The binder covers a surface made mostly of β-strands on a membrane protein from Enterobacteriaceae. The site combines aromatic and charged side chains, neighbouring loops and a strand available for backbone pairing.

Target sequence: MPKRYTDQTYYTGDNGYVLGWVAGYSFSLGSEKFSVTNWNEYEFDRDASYAAGNGGKDGINGAVALWWNATPHLTAGVQYRYADNKLGESFLQDGIIYSIKYLF

Starting minibinder, 90 residues: LKFLIKQVLHELGIPVKNSELELEKDEFVIEASGHRLEVTKDVEVDEENGITYITIIIKITDENGDVYYVVIVTIYDGDQLPLEIVIIIN

This is the structural model for those sequences.
Amino acid sequence: MPKRYTDQTYYTGDNGYVLGWVAGYSFSLGSEKFSVTNWNEYEFDRDASYAAGNGGKDGINGAVALWWNATPHLTAGVQYRYADNKLGESFLQDGIIYSIKYLF
Amino acid sequence: LKFLIKQVLHELGIPVKNSELELEKDEFVIEASGHRLEVTKDVEVDEENGITYITIIIKITDENGDVYYVVIVTIYDGDQLPLEIVIIIN
């Protein structure tokens, strides 16, 4: 059966305020288990100095991902990450990202 | 990098703020949601092949004093899609 969830957060961020959102949907194709997830952090009312270097007074970072839950311990996925929250970040990874997660 | 770490920690029920991720340092500590997070960052550059490896190790001590580890490796090849590997050791 599909599993759906959402989670919302609101807090004072480093350079403004953040509204976060996480959503997911799980499904099966035959014996294989998958999920689709969406993570968003909307940052707004940014400090003027930060805004000048980071795309203005507001911005979003997040990802949409497809996960293959191959075993209870092993998940592989592909994400499309869209991020403009670049404060202090030398290795910003936006675009297509491959991910492997393993639980021992 | 901050987004990846926050994503992993949030999935474990430990939301953190951007300011708590002091990634200019190679080691730092976060106290969040009754957990103590001891974070280590290592960056290794293979200049010959143009590949950067970033390893984040988080030693997590929960409210009961039980310890587990999260290891995050991101592999950045410049002109190819990054690979992220997340390992949770319980």

All structures and binding outcomes here are computed rather than measured.

Initially, the binder's first helix lays Phe3, Gln7 and His10 against target Trp39, while binder Lys6 forms a salt bridge with target Glu41. The binder's fifth strand pairs with the target backbone from Tyr98 to Phe104. Each round modifies the working design, the best one so far.

## Round 1

The F3L/V86N variant, modelled with the target, is seemingly a stronger binder and becomes the working design. In the helix, Leu3 retains phenylalanine's contacts with target Trp39, Asn61 and Arg81, trading Gly62 and Ala63 for Ala83, Leu87 and Leu92. In the fifth strand, Asn86 keeps the backbone pairing but loses valine's contact with target Lys101. Leucine may fit the nonpolar loop residues better, although neither substitution is tested alone.

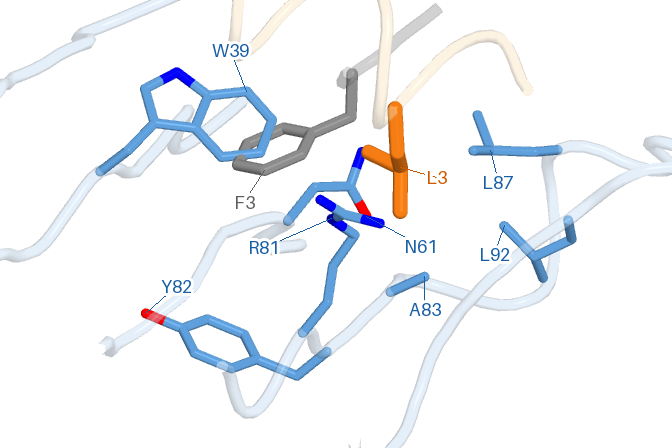
F3L near target Trp39, Asn61 and Arg81, with the old side chain gray, the new orange and target residues blue. The close-ups each come from a single predicted structure, whose polar contacts are dashed; the text goes by what most predictions agree on, which may be fewer bonds.

## Round 2

Carrying E84T, I87L and I89E in its fifth strand, the binder is predicted to outperform the working design, and all three are retained. Thr84 gives up glutamate's salt bridge with target Arg81 but hydrogen-bonds to Ser99, with backbone pairing intact. Binder Leu87 and Glu89 both rest against target Phe104, whereas the isoleucines only grazed the target. Threonine's preference for strands and the added packing may both contribute.

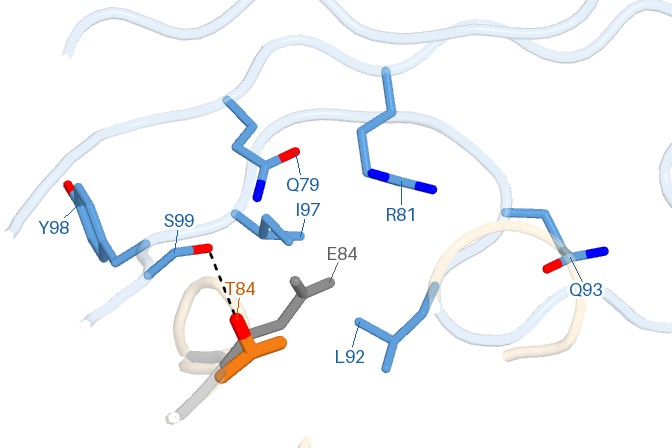
E84T beside target Arg81, Ile97 and Ser99.

## Round 3

Once L3A, H10Q and L83E are introduced, the predicted interaction weakens sharply, and the variant is discarded. It cannot be placed reliably on the target. Previously, helix residues Leu3 and His10 met target Trp39, and strand residue Leu83 covered target Tyr98 and Ile100, so lost packing is a plausible cause.

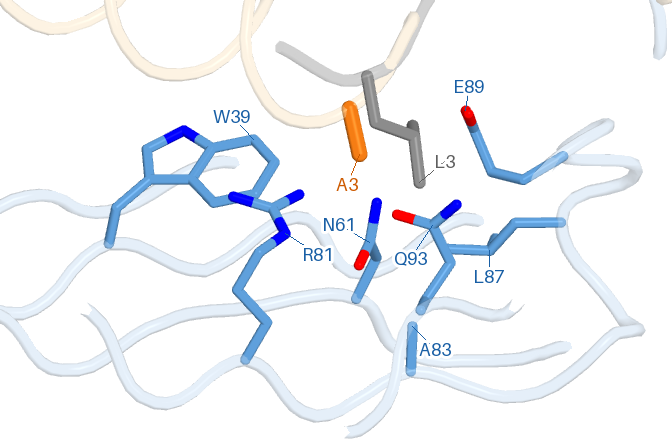
L3A near target Trp39, Asn61 and Leu87.

## Round 4

Combining N18Y, L83K and E89R is likely a large setback for predicted binding, and the working design stands. Loop residue Tyr18 hydrogen-bonds to the backbone of target Leu87, whereas asparagine bonded to Asp14. Binder Arg89 still contacts target Phe104, but binder Lys83 scarcely reaches target Tyr98 and leaves Ile100. A charged side chain may suit this hydrophobic patch poorly.

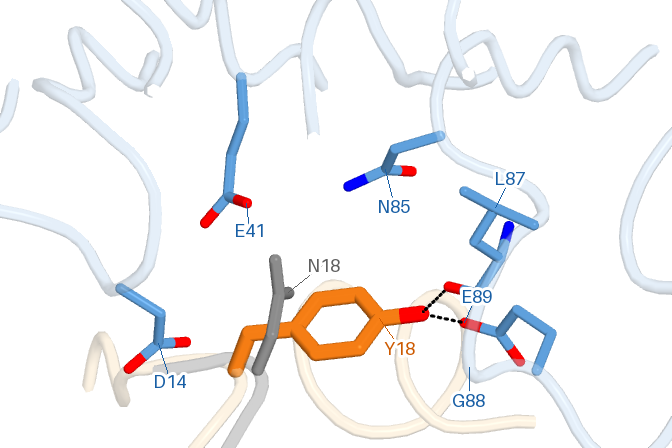
N18Y near target Asp14 and Leu87.

## Round 5

Built into the working design, L81I and T84S loosen modelled binding and are not kept. Loop residue Ile81 preserves contact with target Ile96 and Tyr98 and adds Ile97. Binder Ser84 maintains strand pairing but loses the hydrogen bond to target Ser99. Threonine's methyl group may help orient its hydroxyl, although either substitution could be responsible.

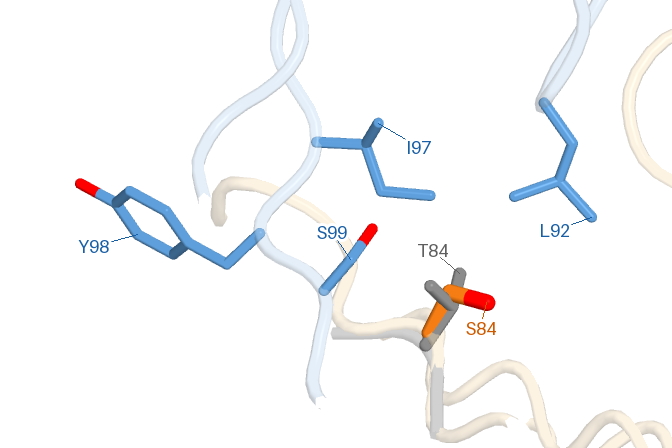
T84S beside target Tyr98 and Ser99.

## Round 6

Variant L3W/Y69F/L81H is predicted to be strongly affinity-lowering and is dropped. Binder Trp3 contacts target Gly62 and Ala63, as the original phenylalanine did, and leaves Leu87 and Gln93, suggesting that aromatic rings sit away from the loop. Binder His81 still meets target Ile96 and Tyr98, while fourth-strand Phe69 loses tyrosine's marginal contact with target Phe104.

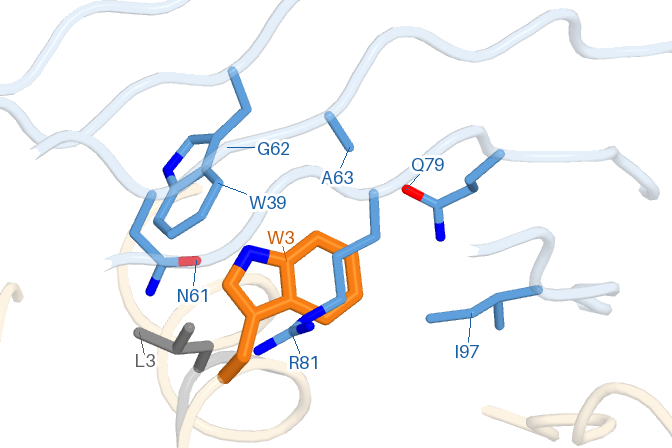
L3W among target Trp39, Gly62, Ala63 and Arg81.

## Round 7

The K17M/Y69R variant appears in the model to be a much weaker binder and is set aside. No dependable binding arrangement emerges. In the working design, loop residue Lys17 lies against target Tyr11, and binder Tyr69 only brushes target Phe104. These modest contacts do not explain so large a decline.

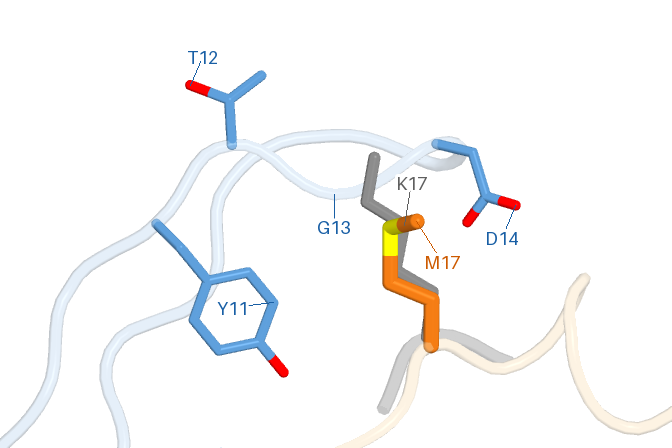
K17M near target Tyr11 and Asp14.

## Round 8

With K17V and Y69L, the binder is predicted to fall far short of the working design, which is retained. Its placement is again uncertain. Valine may be too short to replace lysine against target Tyr11, or Tyr69 may support the binder's own fold, but the paired substitutions cannot separate these possibilities.

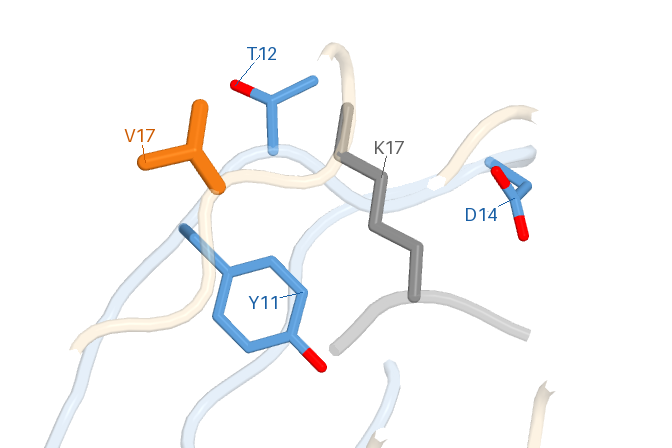
K17V overlaid on the working design's pose, near target Tyr11 and Asp14.

## Round 9

Once K2L, L3M and I54D are made, the computed interaction weakens greatly, and none is carried forward. The binder shifts: Leu2 meets target Tyr11, whereas lysine lay against Leu87 and Glu89. Binder Met3 keeps target Trp39 but moves toward Thr9, Trp21 and Val22. Third-strand Asp54 still contacts target Phe91, placing a charge where isoleucine offered a nonpolar surface. The helix seems to lose its anchorage on the target loop.

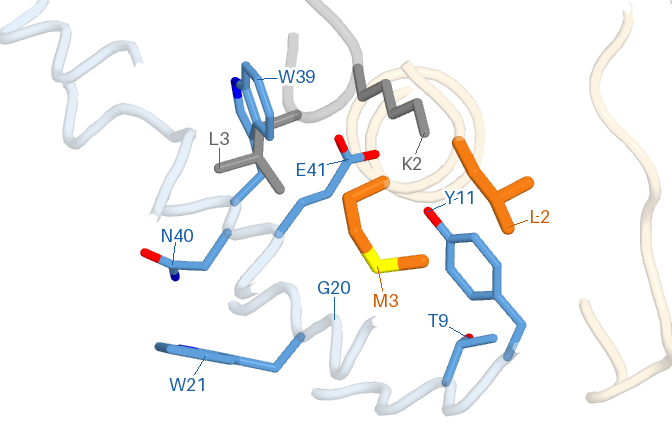
L3M and K2L near target Tyr11, Trp39 and Glu41, with the old binder overlaid on the new pose.

## Round 10

Together, L1Y, L4R and I85M are likely a major setback for modelled binding and are rejected. The complex is too uncertain to assign new contacts. Previously, binder Leu1 made backbone hydrogen bonds to the target loop, strand residue Ile85 grazed target Ile100, and helix residue Leu4 leaned on target Arg81. A second arginine there could cause repulsion.

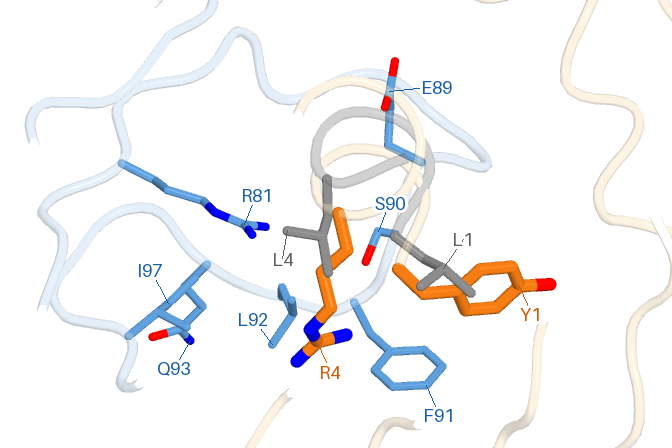
L1Y and L4R near target Arg81, Glu89 and Phe91.

## Round 11

Introduced into the working design, Q7L, L81F and P82M greatly loosen predicted binding and are discarded. No reliable pose is found. Leucine cannot reproduce the side-chain hydrogen bonds from binder Gln7 to target Gln79 and Arg81. Replacing binder Leu81 and the rigid Pro82 may also disturb the loop that meets target Ile96, Ile97 and Tyr98.

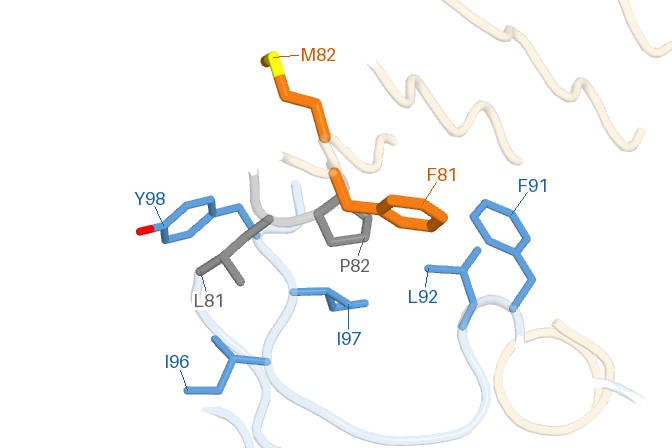
P82M and L81F overlaid on the working design's pose, beside target Ile96, Ile97 and Tyr98.

## Round 12

Variant E11W/K17V is computed to be strongly affinity-lowering and is not adopted. Its position on the target is unresolved. Helix residue Glu11 only skimmed target Val22 and Trp39, and tryptophan may be too bulky there. However, K17V, which replaces the lysine lying against target Tyr11, also accompanies the decline in round 8.

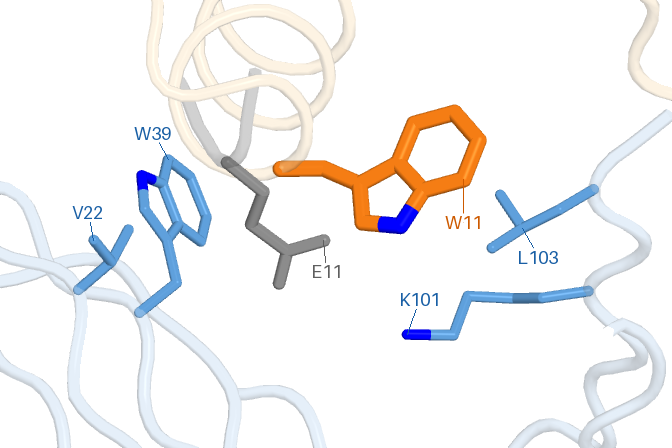
E11W overlaid on the working design's pose, near target Val22 and Trp39.

## Round 13

The E11W/L23V/L87R variant is seemingly a far weaker binder when modelled, leaving the working design unchanged. Its contacts cannot be assigned with confidence. Binder Glu11 and loop residue Leu23 hardly engaged the target, whereas binder Leu87 covered target Phe104. Arginine may suit that ring less well, though the recurring tryptophan is also suspect.

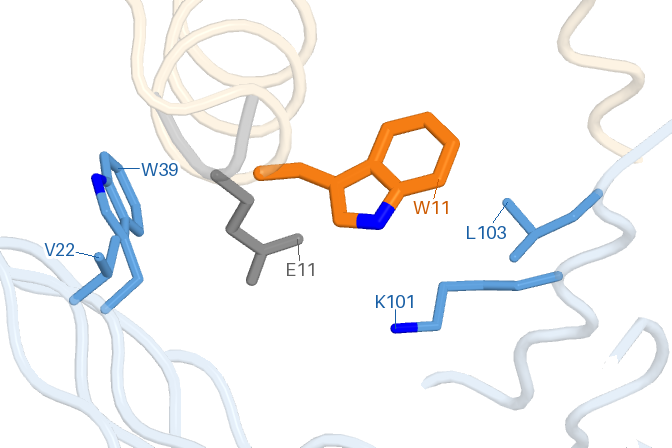
E11W superposed on the working design's pose, with target Trp39, Lys101 and Leu103.

## Round 14

Bearing L3E and L81K, the binder is expected to underperform the working design by a wide margin, and both are dropped. No trustworthy complex results. Both substitutions put charges where leucines met hydrophobic target residues, Trp39 and Leu87 for the first and Ile96 and Tyr98 for the second. Burying those charges is probably costly.

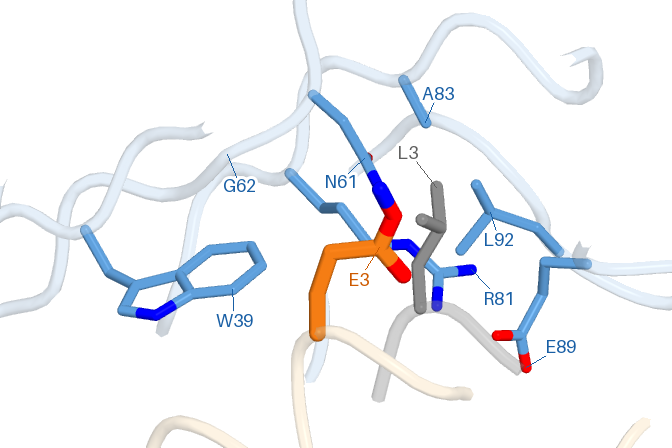
L3E near target Trp39, Asn61 and Arg81.

## Round 15

Once L3A, Y76F and L81G are introduced, the modelled interaction weakens severely, and the working design remains. Binder Ala3 still touches target Trp39 but loses packing with Asn61, Leu87 and Gln93. Binder Gly81 leaves target Tyr98 and hardly reaches Ile96. Fourth-strand Phe76 keeps target Phe91 and adds Gln93, so the two truncations are the likelier cause.

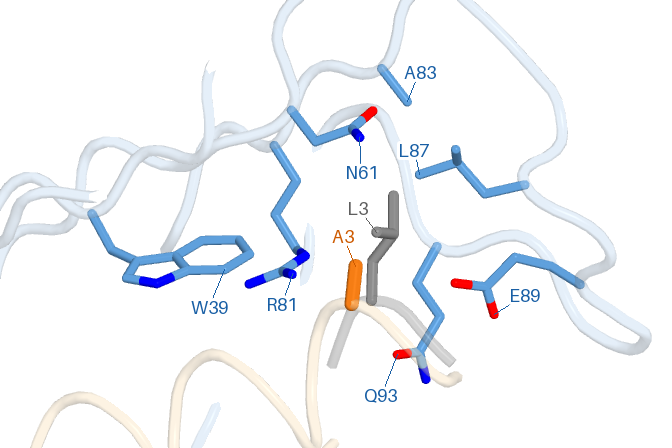
L3A beside target Trp39, Glu89 and Gln93.

## Round 16

The pair L4V and P15Q is likely a large setback for predicted affinity and is not retained. In the helix, the shorter Val4 nearly loses leucine's contact with target Arg81. Loop residue Gln15 meets target Tyr11, whereas proline met Thr9. Valine's low helix propensity and a more flexible loop may both contribute.

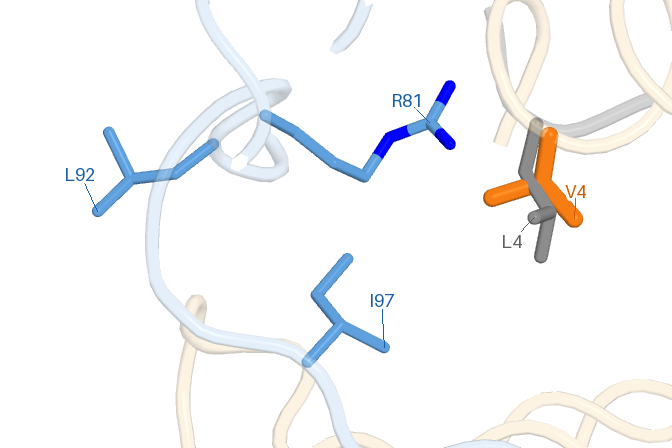
L4V near target Arg81, Leu92 and Ile97.

## The resulting design

The best design overall comes from round 2 and carries F3L, E84T, V86N, I87L and I89E. It is predicted to bind far better than the start, with a confidently modelled interface.

Final sequence: LKLLIKQVLHELGIPVKNSELELEKDEFVIEASGHRLEVTKDVEVDEENGITYITIIIKITDENGDVYYVVIVTIYDGDQLPLTINLIEN

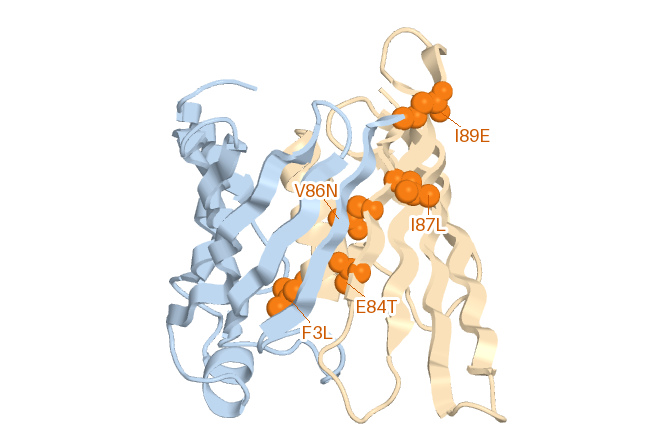
The final complex, with the target pale blue, the binder pale orange and side chains that differ from the start as orange spheres.

The predictions favor a binder that holds a helix against target Trp39 and pairs a strand with target Tyr98 to Phe104. Because substitutions come in groups, preferences at single positions remain inferences. In the helix, the favored pattern is leucine at positions 3 and 4, Lys6 opposite target Glu41, Gln7 bonding to target Gln79 and Arg81, and His10 on target Trp39. In and just before the strand, it is leucine at 81, 83 and 87 against hydrophobic target residues, proline at 82, and threonine at 84 facing target Ser99. Binder positions 86 and 89 accept polar side chains.

The predictions disfavor very small, aromatic or charged residues at binder position 3, charges at 81 and 83, and truncation at 81. Variants replacing binder Glu11, Lys17 or Tyr69 also fare poorly, so a sparse set of contacts is no assurance that a position can be changed freely.